Engineer: How does a nanobody grip a mostly helical surface where hydrophobic isoleucines lie among long, charged side chains? That is the problem posed by small ribosomal subunit protein bS16 from the Microgenomates group.

The target sequence is: MVKIRLSRGGKRNDPSYRIIAIDSRKKRGGESLAVLGFWHPKSKLIKIDRKKIDEWAEKGAQISPAVIKLIGKK

The starting nanobody is: EVQLVESGGGLVQPGRSLTLSCAASGFTSSIGVMGWYRQAPGKQRELVAAILGGSAVYADSVKGRFTISRDNAKNSIYLQMNSLRPEDTALYYCARDRFRGGDYYDVWGQGTQVTVSS

Predicted starting complex, target first:
């Protein structure tokens, strides 16, 4: 089962996030299958590969609520 | 041309249930984020629920009470609203992305009014 979720980075007071695809059926591992985007809340910079996220979703990937919320902000 | 049409709004008493429907037409793909948004008078529009594939997200204020669902055969999404409260009163909109000309655009419906009042 592939899951698309946010992966936190950045500093304690200035977080940044990557949108990643990861295989949730494997034991806890560090490597992602793909990096699909980036979000830096403080600067409001958002980059999202919507085409690849749609492709993963078509293949049955579970999209985390946080990622859907980020895409769905209008 | 593409179109979203909401229905199912109305006046209901607190604690009751209501189901909103959003029918999409003219879209060439069933893949894309679809969602429900609401705007009360004097307030900013907020995301209520959104769905992509089999995954959904909800605003904290509606978790456990509202359920979004999707029927791909009918190109429709639904919002089941249970245990309605006066603060749920708002104009509810359906929205969806559209990919065209290399870019993503938002398409909005006209909205359906939900009023929760004694």
């Amino acid at each position: 089962m592939v899951k698309i979720r946010l992966s936190r980075g950045g500093k304690r007071n200035d977080p940044s996030y990557r949108i990643i695809a990861i295989d949730s059926r494997k034991k806890r591992g560090g490597e992602s299958l793909a990096v699909l985007g980036f979000w830096h809340p403080k600067s409001k910079l958002i980059k999202i590969d919507r085409k690849k996220i749609d492709e993963w979703a078509e293949k049955g990937a579970q999209i985390s609520p946080a990622v859907i919320k980020l895409i769905g902000k209008k | 041309e593409v179109q979203l049409v909401e229905s199912g709004g109305g006046l209901v008493q607190p604690g009751r249930s209501l189901t909103l429907s959003c029918a999409a037409s003219g879209f060439t793909s069933s893949i894309g984020v679809m969602g429900w948004y609401r705007q009360a008078p004097g307030k900013q529009r907020e995301l209520v629920a959104a769905i992509l594939g089999g995954s959904a997200v909800y605003a904290d204020s509606v978790k456990g009470r509202f359920t979004i669902s999707r029927d791909n055969a009918k190109n429709s999404i639904y919002l089941q609203m249970n245990s309605l409260r006066p603060e749920d009163t708002a104009l509810y909109y359906c929205a969806r992305d559209r990919f065209r000309g290399g870019d993503y655009y938002d398409v909005w419906g006209q909205g359906t009014q939900v009023t929760v009042s004694s």

Analyst: It has to cover the nonpolar surface while giving nearby charges suitable partners. All structures and binding outcomes here come from computed models of the complex, not from measurements. Numbering runs sequentially along each chain, without an antibody scheme. Each variant is compared with the baseline, the best design so far.

Engineer: What does D97S do in the binder's CDR3?

Analyst: It is predicted to bind worse. D97 forms a salt bridge with the target's R50, and the serine variant has no reliable pose. A short, neutral hydroxyl probably cannot replace that charge pairing.

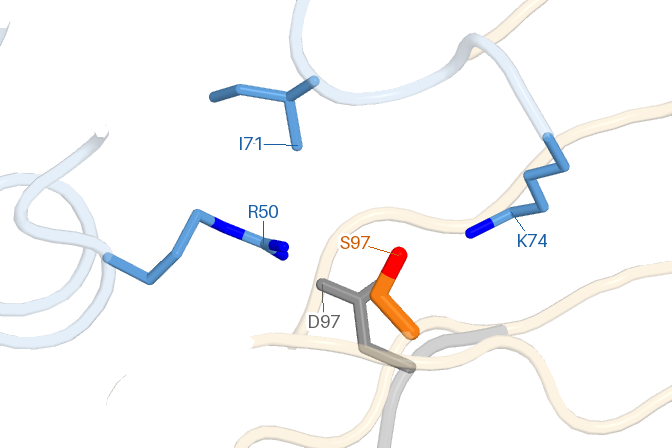
D97S is shown with the old side chain gray, the new one orange, and target residues R50, I71 and K74 blue. The close-ups each come from a single predicted structure, whose polar contacts are dashed; some don't hold up in repeat predictions, and the text doesn't count them.

Engineer: And G32H in CDR1 with A50L in CDR2?

Analyst: The calculation disfavors the pair. Binder G32 only grazes target D54, and binder A50 grazes target I68. Larger side chains may not fit, but the variant's placement is uncertain, and neither mutation can be blamed individually.

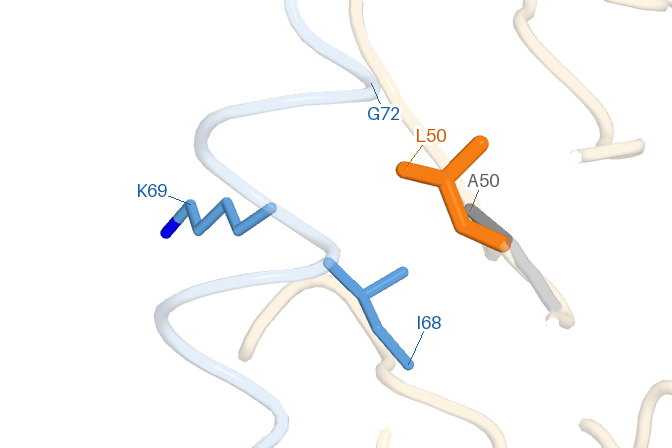
A50L is shown with target residues I68, K69 and G72.

Engineer: What about Y104F in CDR3?

Analyst: That is predicted to destabilize the complex. Y104 rests against the target's R50 and hydrogen-bonds to its D54. Phenylalanine keeps the ring without the hydroxyl, so the missing bond is a plausible cause, though there is no dependable pose to confirm it.

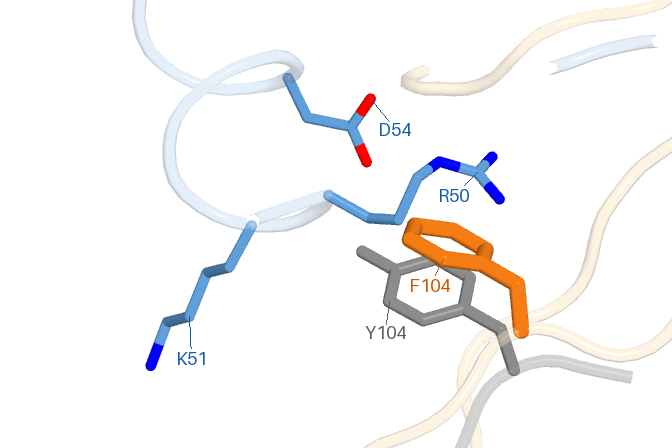
Y104F appears beside target residues R50, K51 and D54.

Engineer: How does A56T in CDR2 fare?

Analyst: It is predicted to bind better, and T56 joins the baseline. Alanine and threonine both just brush the target's P65 and I68, so the contacts do not explain the gain.

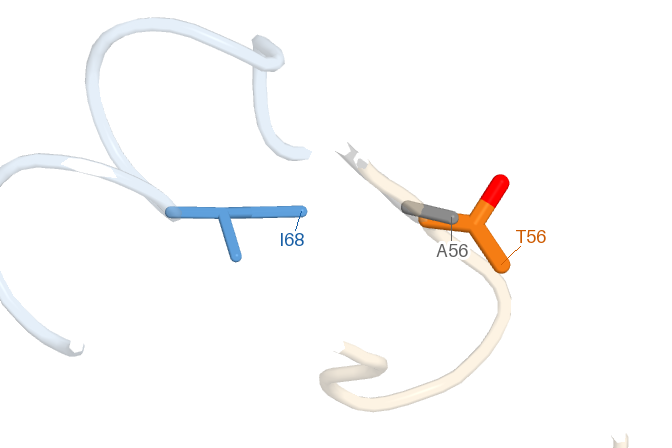
A56T is shown with target residue I68.

Engineer: On that baseline, what does Y104L do?

Analyst: It is strongly disfavored by the calculation. The tyrosine lies against target R50 and D54 and hydrogen-bonds to the latter, while the leucine variant has no clear placement. Losing both ring and hydroxyl probably removes too much support in this baseline.

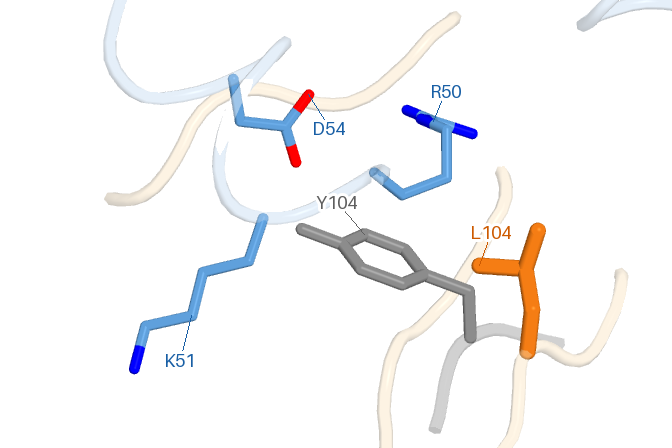
Y104L appears with target residues R50, K51 and D54.

Engineer: Suppose G32Y comes together with D97S.

Analyst: Predicted binding is far worse. In this baseline D97 forms salt bridges with both R50 and K74 of the target, which serine cannot do. Tyrosine might also crowd target D54, but no reliable pose emerges to show that.

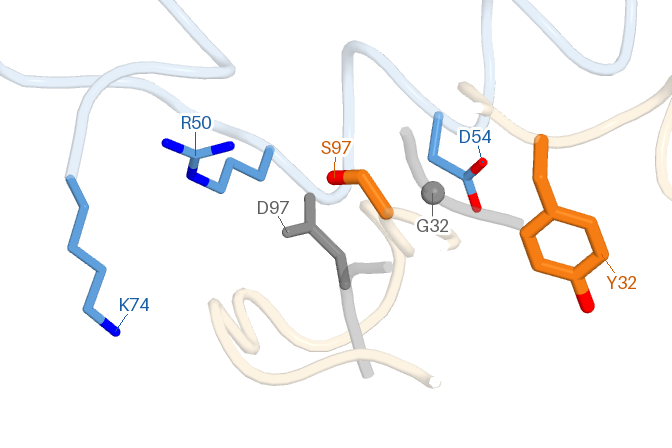
D97S and G32Y are shown with target residues R50, D54 and K74.

Engineer: What about Y104L with D106E, both in CDR3?

Analyst: Together they are predicted to be harmful. The tyrosine's hydrogen bond to target D54 is removed, and the acid that pairs with target K74 is lengthened. With the pose uncertain, contacts cannot explain why the penalty is smaller than for Y104L alone.

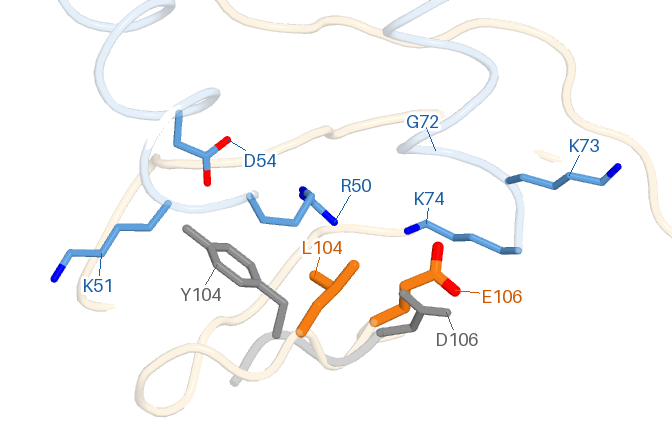
Y104L and D106E appear with target residues R50, K51, D54, G72, K73 and K74.

Engineer: And D106E by itself?

Analyst: It is disfavored by the calculation. D106 both lies against target K74 and forms a salt bridge with it. Glutamate keeps the charge yet yields no trustworthy pose, which suggests that the acid's reach matters.

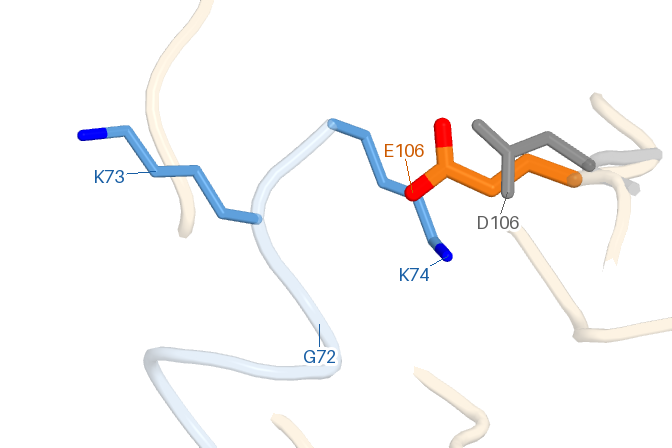
D106E is shown with target residues G72, K73 and K74.

Engineer: What happens with D106Y?

Analyst: The variant is predicted to bind worse, and its placement is unresolved. A ring could in principle lie along target K74, but it cannot supply the aspartate's salt bridge, which may account for the loss.

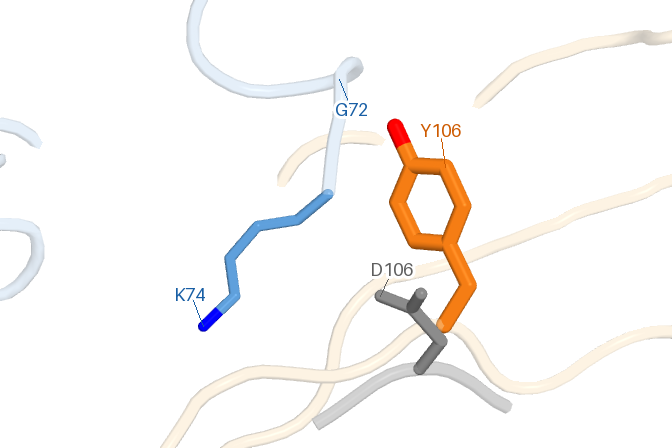
D106Y appears beside target residues G72 and K74.

Engineer: How about I31V and G32N in CDR1?

Analyst: They are predicted to destabilize the complex greatly. I31 sits against the target's D54 and E58, while G32 makes only glancing contact with D54. Valine may cover less of that helix, and asparagine may strain a loop shaped around glycine. The two effects cannot be separated, and the new contacts are uncertain.

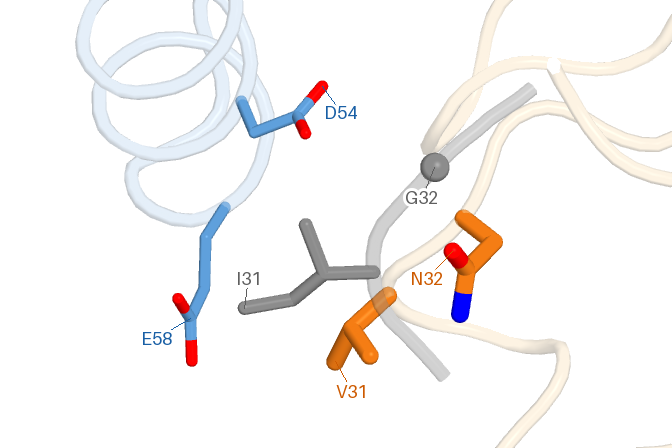
I31V and G32N are shown with target residues D54 and E58.

Engineer: What do A50W and D97W do together?

Analyst: The calculation strongly disfavors them and gives no dependable pose. One tryptophan replaces a small residue near target I68, and the other removes the acid serving target R50 and K74. Crowding and lost charge pairing could both contribute.

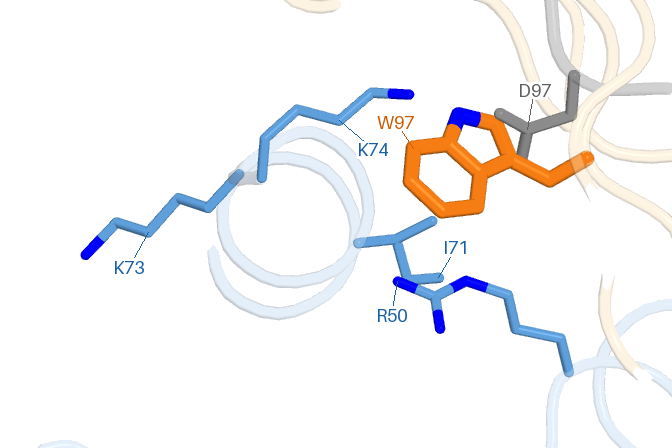
D97W appears with target residues R50, I71, K73 and K74.

Engineer: And Y58T in CDR2 with Y104R?

Analyst: That combination is predicted to be harmful. Binder position 58 has no consistent target contact either way. R104 trades the tyrosine's contacts with target R50 and D54 for a hydrogen bond to the backbone of target G72. Binder F99 gains contact with R50, but binder L52 loses target A57, and D97 loses its bridge to target K74. Another positive charge may suit this basic patch poorly, though Y58T could also contribute.

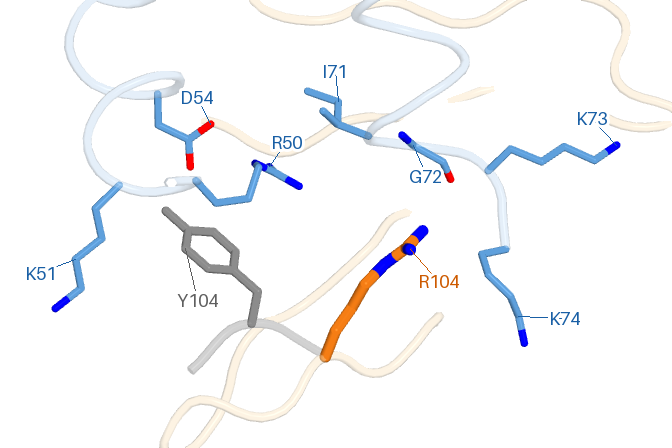
Y104R is shown with target residues including R50, D54, G72 and K74.

Engineer: What about Y58W with D97Y?

Analyst: Binding is expected to be far worse. Y58 has no regular partner on the target, whereas D97 pairs with its R50 and K74. Losing those bridges is the likelier cause, but the pose is uncertain and neither mutation is isolated.

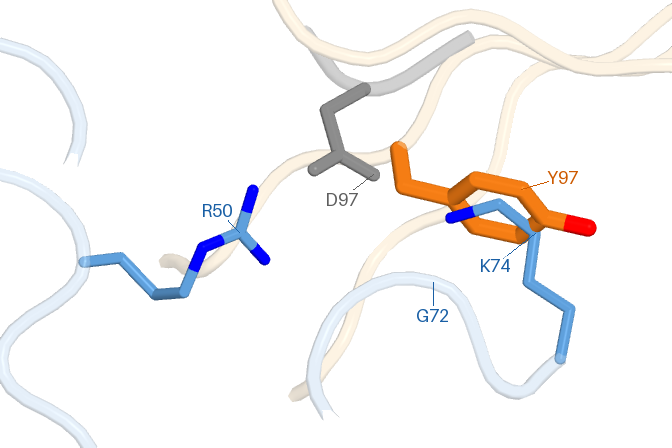
D97Y appears beside target residues R50, G72 and K74.

Engineer: How does S55V in CDR2 come out?

Analyst: It is predicted to be very harmful. S55 nestles against target I63 and hydrogen-bonds to its backbone. Valine's branched, nonpolar side chain cannot make that bond, which may be why no convincing pose remains.

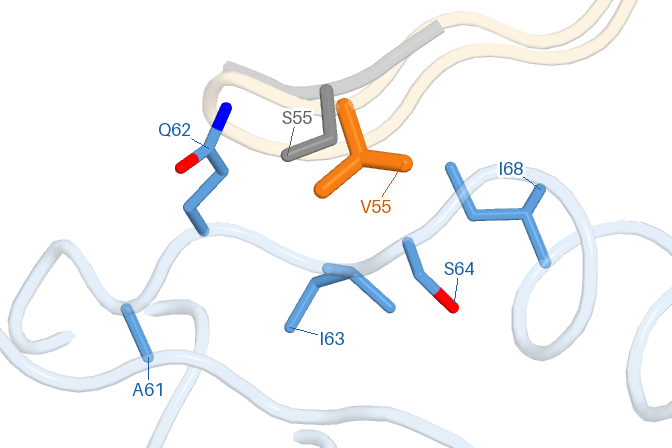
S55V is shown with target residues A61, Q62, I63, S64 and I68.

Engineer: What about V33Y in CDR1 with Y104L?

Analyst: This pair is predicted to bind far better, and both mutations enter the baseline. V33 touches only G72 on the target, whereas Y33 spreads across I68, I71, G72 and K74. L104 keeps contact with target R50 but gives up D54. Binder L47 and V57 gain contact with target K69, and F99 with R50. The binder loses L52's contact with target A57, along with A95's contact and D97's salt bridge with target K74.

Since Y104L alone is strongly disfavored on the same baseline, the gain points to V33Y. Its broad ring probably covers hydrophobic surface that valine cannot reach. Whether Y33 would do better still alongside Y104 is unknown.

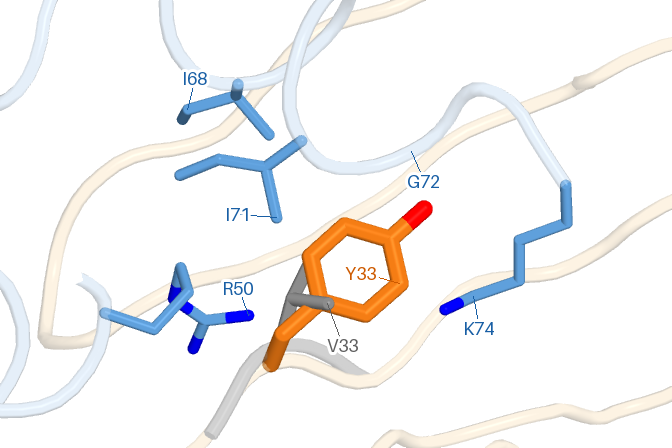
V33Y appears with target residues R50, I68, I71, G72 and K74.

Engineer: From there, what does A50F do?

Analyst: It is predicted to destabilize the complex severely. The alanine only skims target I68, and the phenylalanine variant cannot be placed reliably. A light contact need not mean spare room, and the ring probably does not fit.

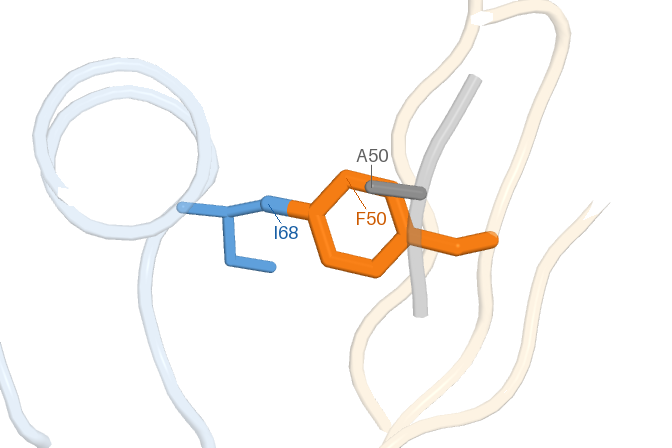
A50F is shown with target residue I68.

Engineer: And S55L with F99D in CDR3?

Analyst: The calculation disfavors them, and the binder adopts a different pose. In the baseline, S55 bonds to the target's I63 backbone and F99 leans on its R50 and K51. Now L55 lies against target K47 and D49, while D99 scarcely reaches target G29. Losing either original anchor could drive the shift.

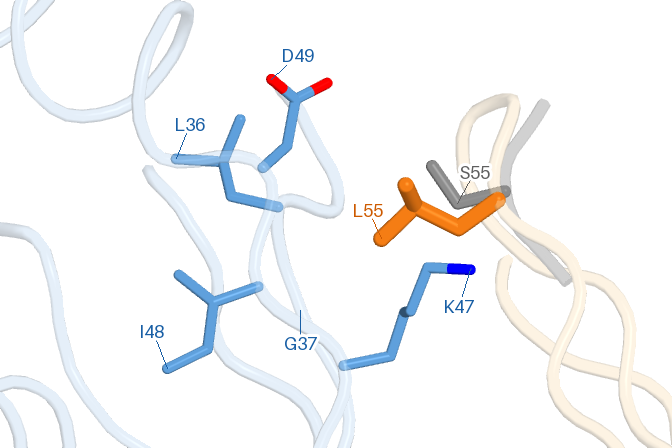
S55L appears with target residues L36, G37, K47, I48 and D49.

Engineer: What happens with S55N and D106P?

Analyst: The variant is predicted to bind worse. N55 hydrogen-bonds to the target backbone at A61 and I63 and touches Q62 and I63. P106 still meets target K74, but without a salt bridge. Binder D97 regains its K74 bridge and presses against R50, L52 exchanges target I68 for A57, and I31 loses target D54. Proline's missing charge or rigid backbone may outweigh the added bonds, though the mutations are not separated.

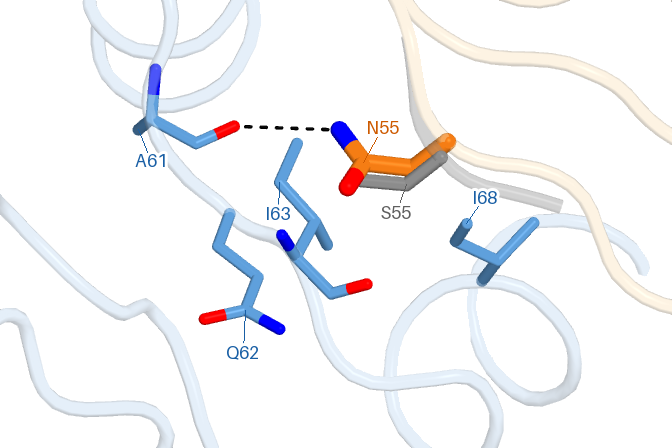
S55N is shown with target residues A61, Q62, I63 and I68.

Engineer: Which design is best overall?

Analyst: The one carrying V33Y, A56T and Y104L. It is predicted to bind far better than the start, with a confidently modelled interface.

Its sequence is: EVQLVESGGGLVQPGRSLTLSCAASGFTSSIGYMGWYRQAPGKQRELVAAILGGSTVYADSVKGRFTISRDNAKNSIYLQMNSLRPEDTALYYCARDRFRGGDLYDVWGQGTQVTVSS

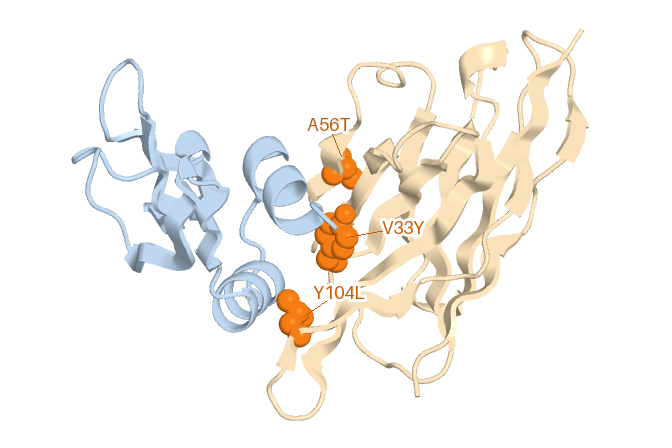
The whole final complex is shown with the target pale blue, the binder pale orange, and side chains that differ from the start as orange spheres.

Engineer: So what does this target want from a binder?

Analyst: The predictions favor a covered hydrophobic patch with polar anchors around it. Tyrosine at binder position 33 spans the target's I68 and I71, while L47, L52 and V57 cover neighboring surface and I31 meets target D54 and E58. Binder S55 and Y37 hydrogen-bond to the target backbone at I63 and G72, respectively. Aspartates at 97 and 106 pair with target R50 and K74, with binder F99 and L104 against the arginine and W108 against the lysine. Threonine is favored at 56 for unclear reasons.

The calculations argue against bulk at binder position 50, nonpolar replacements at 55, and replacing either aspartate, even with glutamate at 106. Keeping G32 looks prudent, although it changes only alongside other mutations. Replacing Y104 is disfavored in every variant except the one that also brings in Y33.